# Side-chain changes in a minibinder against a RelE/ParE family toxin

The target is a bacterial type II toxin-antitoxin system RelE/ParE family toxin.

Target sequence: MNGKRITIVETSVFTRRVEKLLNAEEREALVDYLAANPEAGDVMEDLGGIRKVRFAAKGKGKSGGARVIYFYHSDATPLYALTIYAKNEKADLSGDDRKAMRAVVEAIKASWKSRR

Starting binder sequence: MKLLKDFYEIESIEIEKYSSGDVSLTLTAKLKDSKEDESDHLFPEIRIKIKIKDNPEEIKKAIEELKKILEELNDILRIILEILR

Backbone model:
Amino acid sequence: MNGKRITIVETSVFTRRVEKLLNAEEREALVDYLAANPEAGDVMEDLGGIRKVRFAAKGKGKSGGARVIYFYHSDATPLYALTIYAKNEKADLSGDDRKAMRAVVEAIKASWKSRR
Amino acid sequence: MKLLKDFYEIESIEIEKYSSGDVSLTLTAKLKDSKEDESDHLFPEIRIKIKIKDNPEEIKKAIEELKKILEELNDILRIILEILR
């Protein structure tokens, strides 16, 4: 039994944005942080369990910090890293962003039902 | 119909060793038909990462797991497209 192995799925948006916000060492630290603390993020309202967690970028501090938007259900499923944005970039997700996020979560959950 | 190979093409599977002795595996896949990636879309390129022990059996199992997750992502994408029209 080794319930600490977490697979992380990165969307295209997450990958492109994380490369702009974090250097290589910070990206490794983020991956390690999420794998060790998959439930650290606060559950966001009305998004089906999507979480938001702050991650402090320790580089030269251009962004000052980042918000990671992700979905995590259990150690039997991947952690889905959906997007990331700078602390001062967005105050909140747009209505269109929320709609897309709900669709992603619904599709993930639907794919599980054939397995349970 | 077998849509996984028609949509996603595996670009690479990269193995990186850490000083801790652990290994990071990263599978990168791109949509086969994506001629010009739309930078705002979630799925033209997917990366699937896992950190495991440096052990041949663990690496073999992890590669198979990453491929299975990619197959599941194809189903997930199909469902997302239906929801969003």

The structures and binding effects described here may be plausible, but all are computed rather than measured.

## Step 1: Ser24→Arg and Leu42→Tyr

Together, Ser24→Arg and Leu42→Tyr in the binder are expected to enhance affinity. Strand residue 24, previously without a stable contact, now reaches target Val31 and forms a salt bridge with Asp32. Loop residue Tyr42 keeps leucine's contacts with target Thr11 and Val13 and its backbone hydrogen bonding to Ser12, and adds Ala100. Charge pairing and the larger ring could each contribute. This design becomes the incumbent, the best so far.

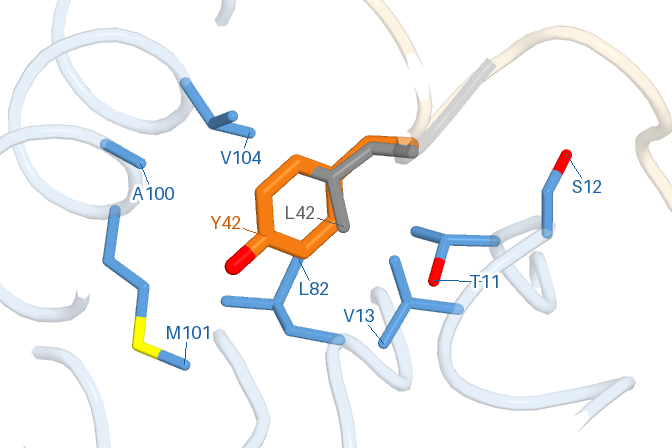
Leu42→Tyr near target Thr11, Ser12, Val13 and Ala100, with the old side chain gray, the new one orange and target residues blue. Only one of the repeated predictions is pictured each time, with dashes for its possible hydrogen bonds; the description keeps to bonds found in a majority of the models.

## Step 2: Tyr18→Phe

Tyr18→Phe is expected to leave affinity about the same. On the binder's first strand, tyrosine only grazes target Glu28, while phenylalanine rests against it. The hydroxyl appears dispensable, and the incumbent stays.

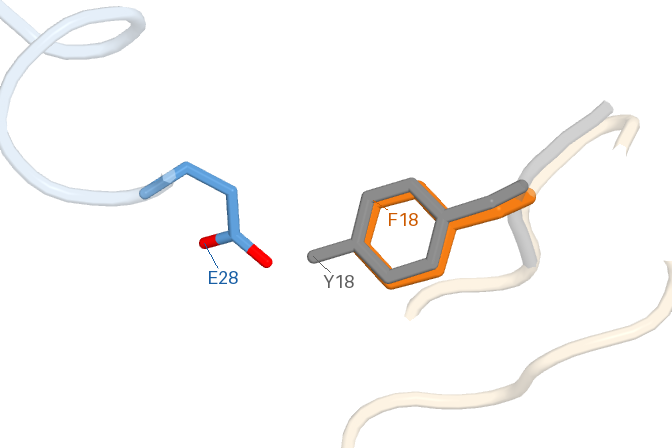
Tyr18→Phe beside target Glu28.

## Step 3: Ile52→Asp

Ile52→Asp is expected to reduce affinity sharply. This third-strand position still touches target Arg5 and gains a salt bridge to it, but binder Arg24 loses target Val31 and Asp32. Aspartate favors strands poorly and is costly to shield from water, which may outweigh the new pairing. The change is dropped.

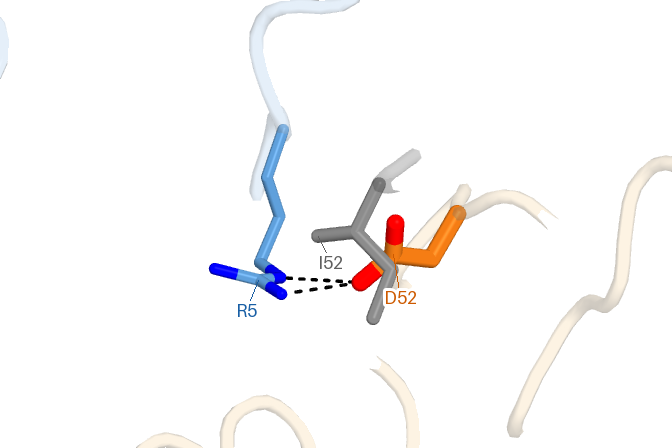
Ile52→Asp beside target Arg5.

## Step 4: Leu73→Val

Shortening a binder helix residue with Leu73→Val is expected to enhance affinity. Leucine lies against target Val9, whereas valine only brushes it. Elsewhere, binder Tyr42 gains target Leu82 and binder Ile83 loses target Ala107. The contacts offer no clear explanation, though a smaller side chain may let the helix settle better. Val73 joins the incumbent.

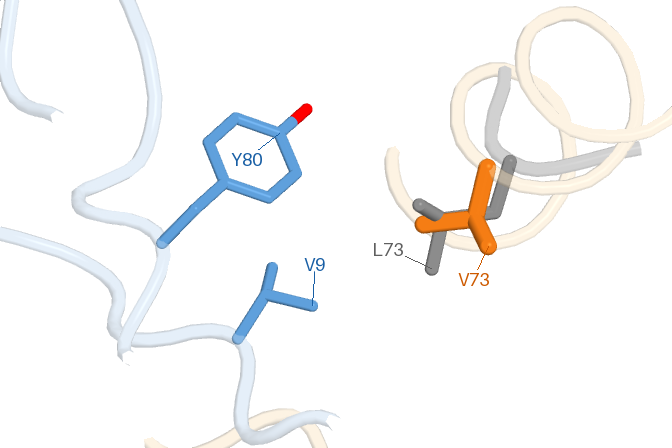
Leu73→Val near target Val9 and Tyr80.

## Step 5: Ile76→Val

Ile76→Val is expected to have little effect on affinity. The shorter helix residue keeps target Ala107 and Ile108 but gives up Tyr80, which now hydrogen-bonds to binder Glu72. These differences may offset each other. The incumbent keeps Ile76.

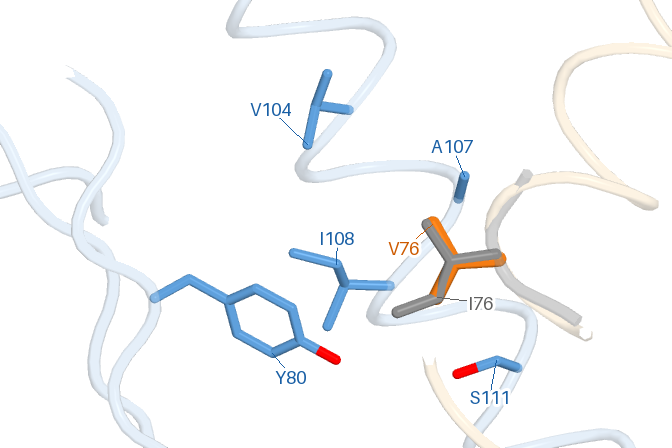
Ile76→Val among target Tyr80, Val104, Ala107, Ile108 and Ser111.

## Step 6: Phe43→Leu, Lys51→Arg and Glu72→Val

The combination of Phe43→Leu, Lys51→Arg and Glu72→Val is expected to reduce affinity greatly. In the incumbent, loop residue Phe43 meets target Val104, strand residue Lys51 pairs with target Asp32, and helix residue Glu72 skims target Pro78 and Tyr80. The variant cannot be placed reliably on the target, so its contacts and the change responsible are unknown. All three are discarded.

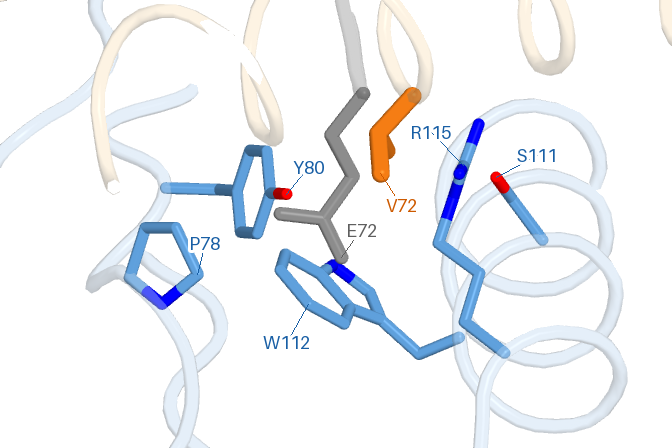
Glu72→Val near target Pro78, Tyr80, Ser111, Trp112 and Arg115.

## Step 7: Ile76→Tyr

A large reduction in affinity is expected from Ile76→Tyr. The tyrosine hydrogen-bonds to target Tyr80, keeps Ile108 and reaches Ser111, but leaves Ala107. In the binder's loop, Tyr42 loses target Thr11 and its backbone pairing with Ser12. The ring may be too bulky here, shifting the binder as a whole. The incumbent stands.

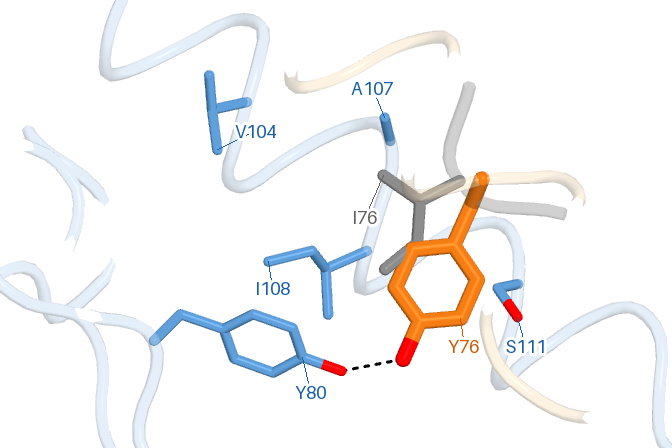
Ile76→Tyr among target Tyr80, Val104, Ala107, Ile108 and Ser111.

## Step 8: Tyr18→Asn, Glu45→Thr and Ile48→Trp

Applied together, Tyr18→Asn, Glu45→Thr and Ile48→Trp are expected to reduce affinity severely. Beforehand, these binder strand residues respectively hydrogen-bond to target Glu28, pair with the backbone of Ser12 and lie against Val9. No dependable arrangement emerges for the variant. Tryptophan could crowd the paired strands, but its effect is not isolated. None is kept.

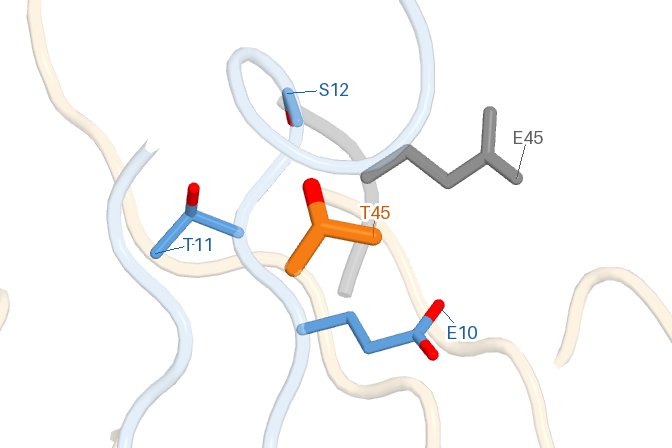
Glu45→Thr near target Glu10, Thr11 and Ser12, with the variant laid onto the earlier design's pose.

## Step 9: Ala62→Glu and Ile80→Met

The helix changes Ala62→Glu and Ile80→Met are expected to reduce affinity substantially. Glu62 forms a salt bridge with target Arg5 where alanine had no lasting contact, and Met80 keeps isoleucine's partners, target Val104 and Ala107. However, binder Arg24 loses target Glu28 and Val31, and binder Tyr18 loses its hydrogen bond to Glu28. These distant losses suggest a shifted fit that cannot be assigned to either change. Both are dropped.

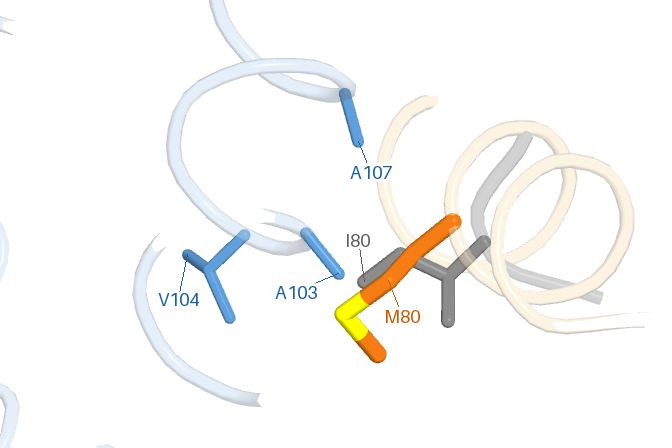
Ile80→Met beside target Ala103, Val104 and Ala107.

## Step 10: Glu71→Leu

With Glu71→Leu, affinity is expected to stay essentially unchanged. Neither side chain makes a persistent target contact from this helix position, which probably explains the tolerance. Glu71 remains.

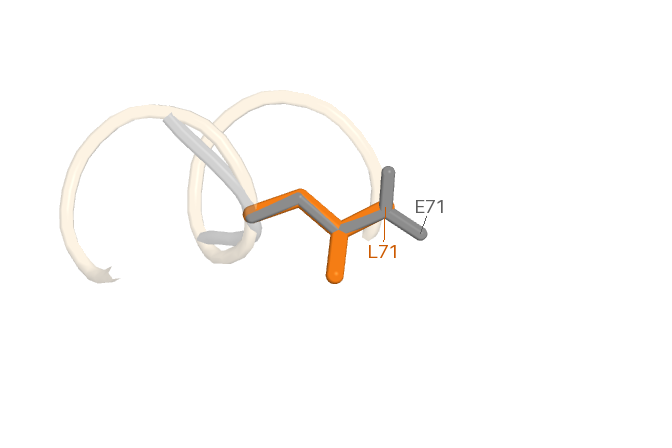
Glu71→Leu, with no target residue close enough to be drawn.

## Step 11: Ile46→Val and Ile79→Asp

Ile46→Val with Ile79→Asp is expected to reduce affinity. Strand residue 46 goes from light contact with target Val9, Glu10 and Thr11 to grazing only Glu10. Helix residue 79 keeps target Ala107 but loses Ala110 and Ser111. A charge against this largely nonpolar surface is a plausible cause, though it is not tested alone. The incumbent is retained.

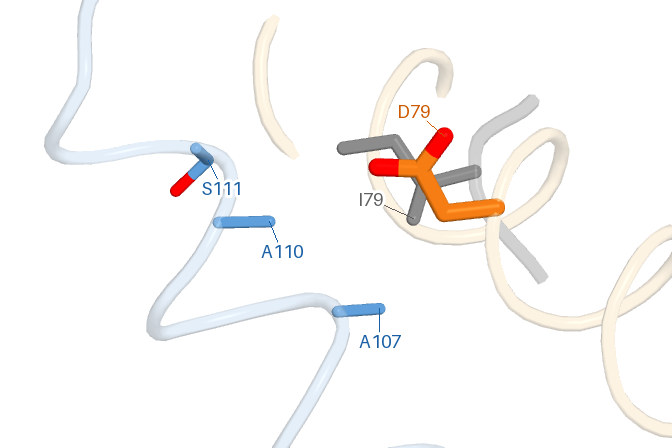
Ile79→Asp beside target Ala107, Ala110 and Ser111.

## Step 12: Ile46→Val, Ile76→Val and Ile80→Leu

As a set, Ile46→Val, Ile76→Val and Ile80→Leu are expected to enhance affinity. Val46 sits firmly against target Val9, as binder Val73 now does too. Val76 keeps target Ala107 and Ile108 while releasing Tyr80, and Leu80 adds target Ala103 to Val104 and Ala107. The reshaped nonpolar surface seems to fit better. Since Val76 alone was neutral, the gain probably involves the other changes or the combination. All three enter the incumbent.

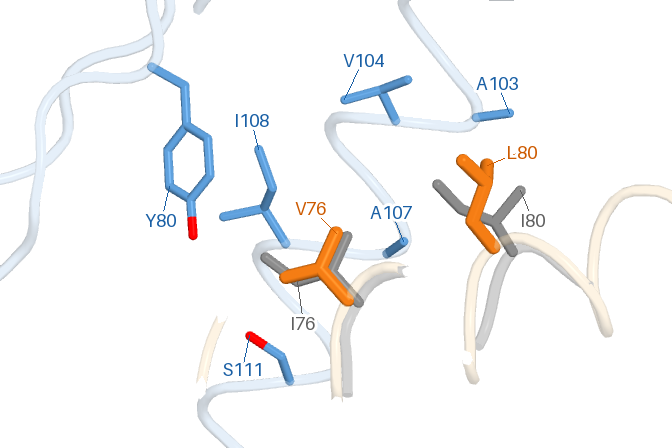
Ile76→Val and Ile80→Leu among target Tyr80, Ala103, Val104, Ala107, Ile108 and Ser111.

## Step 13: Val76→Asn

Val76→Asn is expected to reduce affinity. Asparagine hydrogen-bonds to target Tyr80 and Ser111 and still touches Ile108, but loses Ala107. The polar bonds apparently do not repay the loss of nonpolar packing, consistent with a preference for compact aliphatic residues here. Val76 stays.

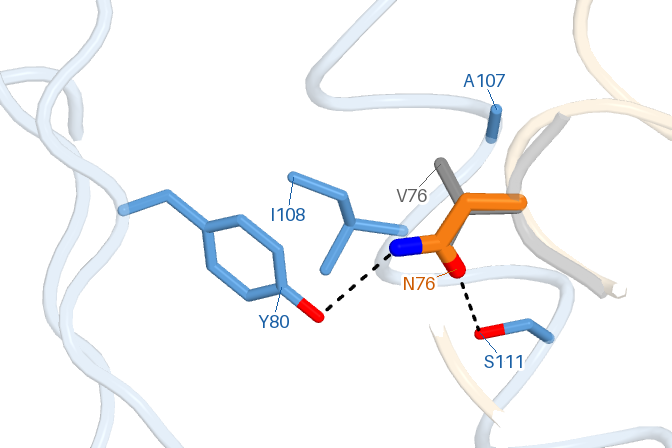
Val76→Asn among target Tyr80, Ala107, Ile108 and Ser111.

## Step 14: Ile48→Tyr, Val73→Phe and Ile79→Tyr

Introducing Ile48→Tyr, Val73→Phe and Ile79→Tyr is expected to reduce affinity markedly. Tyr48 still meets target Val9, Phe73 trades Val9 for target Tyr80, and Tyr79 keeps only Ala107, losing Ala110 and Ser111. Binder Tyr42 also loses target Leu82 and Val104. The added rings may collectively overfill the interface, and the incumbent is kept.

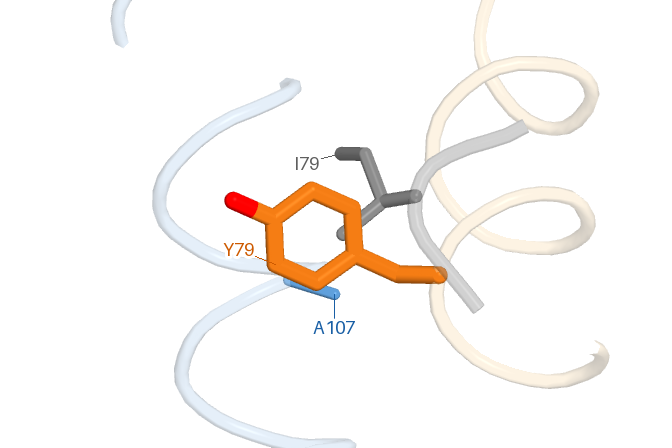
Ile79→Tyr beside target Ala107, with the old binder laid onto the new pose.

## Step 15: Tyr18→Phe

On the current incumbent, Tyr18→Phe is expected to make little difference to affinity. Tyrosine's hydrogen bond to target Glu28 gives way to simple contact from the ring. That bond appears to add little, and the change is not adopted.

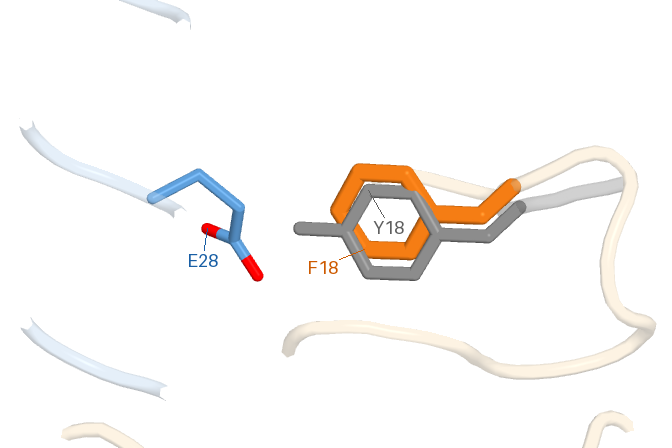
Tyr18→Phe next to target Glu28.

## Step 16: Lys51→Glu

The charge reversal Lys51→Glu is expected to reduce affinity strongly. Lysine's salt bridge to target Asp32 is replaced by a close approach of negative charges. Glu51 touches target Val31, but binder Lys49 loses that contact and binder Ile52 loses target Arg5. Repulsion in place of attraction is the likely cause, and Lys51 is retained.

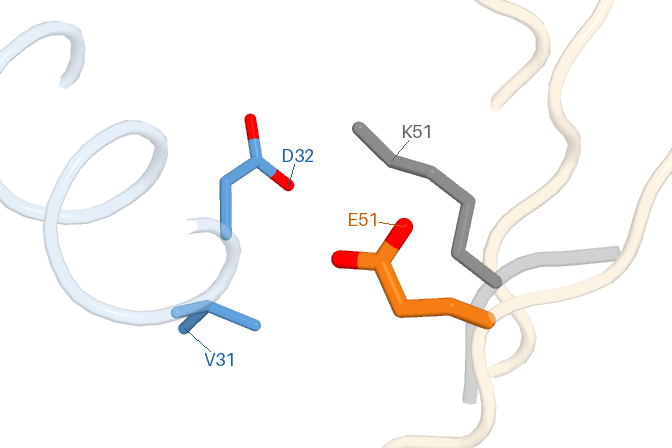
Lys51→Glu beside target Val31 and Asp32.

## Step 17: Lys53→Pro

No appreciable shift in affinity is expected from Lys53→Pro. Lysine at this third-strand position has no regular target partner, while proline touches target Arg5. The added contact seems too peripheral to matter, so the incumbent stands.

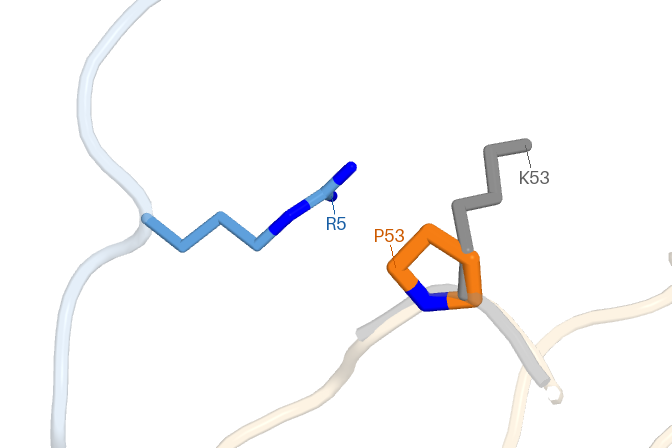
Lys53→Pro beside target Arg5.

## Step 18: Ile52→Val

Ile52→Val is expected to leave affinity roughly as it is. Both residues lie against target Arg5. Unlike aspartate, valine preserves a nonpolar, strand-favoring side chain, which may be what this position needs. Ile52 remains.

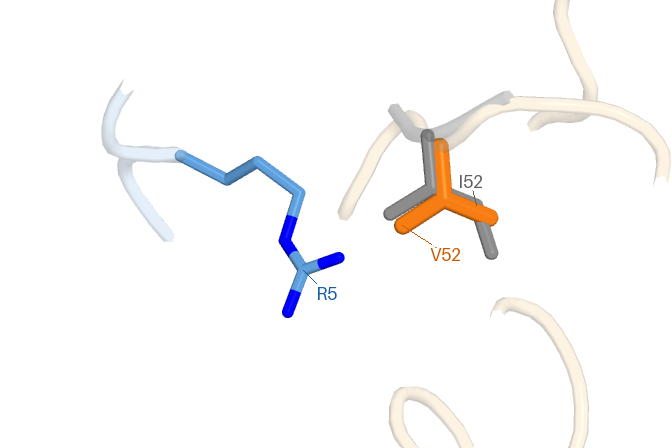
Ile52→Val beside target Arg5.

## The final design

The best design is the incumbent from step 12, carrying Ser24→Arg, Leu42→Tyr, Ile46→Val, Leu73→Val, Ile76→Val and Ile80→Leu. It is expected to have far higher affinity than the starting binder, and its interface is modelled with confidence.

Final binder sequence: MKLLKDFYEIESIEIEKYSSGDVRLTLTAKLKDSKEDESDHYFPEVRIKIKIKDNPEEIKKAIEELKKILEEVNDVLRILLEILR

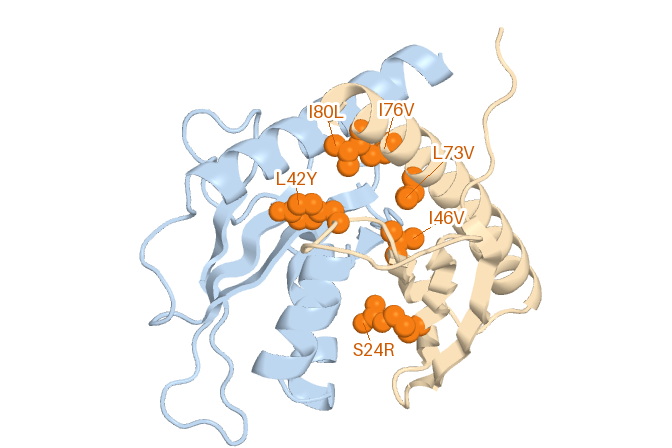
The final complex, with the target pale blue, the binder pale orange and side chains that differ from the start as orange spheres.

## What the target wants from a binder

The predictions favor a binder strand whose backbone, at Glu45, Arg47 and Lys49, pairs with target Ser12, Glu10 and Ile8. Positive side chains suit the nearby acidic residues: binder Arg47 meets target Glu19, Lys49 meets Glu10, Arg24 meets Glu28 and Asp32, and Lys51 meets Asp32. In the binder's loop, aromatic Tyr42 and Phe43 cover target Thr11 and Val104.

Compact aliphatic residues are favored elsewhere. Binder Val46, Ile48 and Val73 surround target Val9, while Val76, Ile79, Leu80 and Ile83 line the target helix from Ala103 to Ser111. Isoleucine or valine at binder position 52 suits target Arg5.

The predictions disfavor negative charge at binder positions 51 and 52, and bulky or polar residues at 76. Aromatics at 48, 73 and 79 and aspartate at 79 are also suspect, though tested only in combinations. A new salt bridge or hydrogen bond does not ensure higher predicted affinity, particularly when established contacts are lost along the way.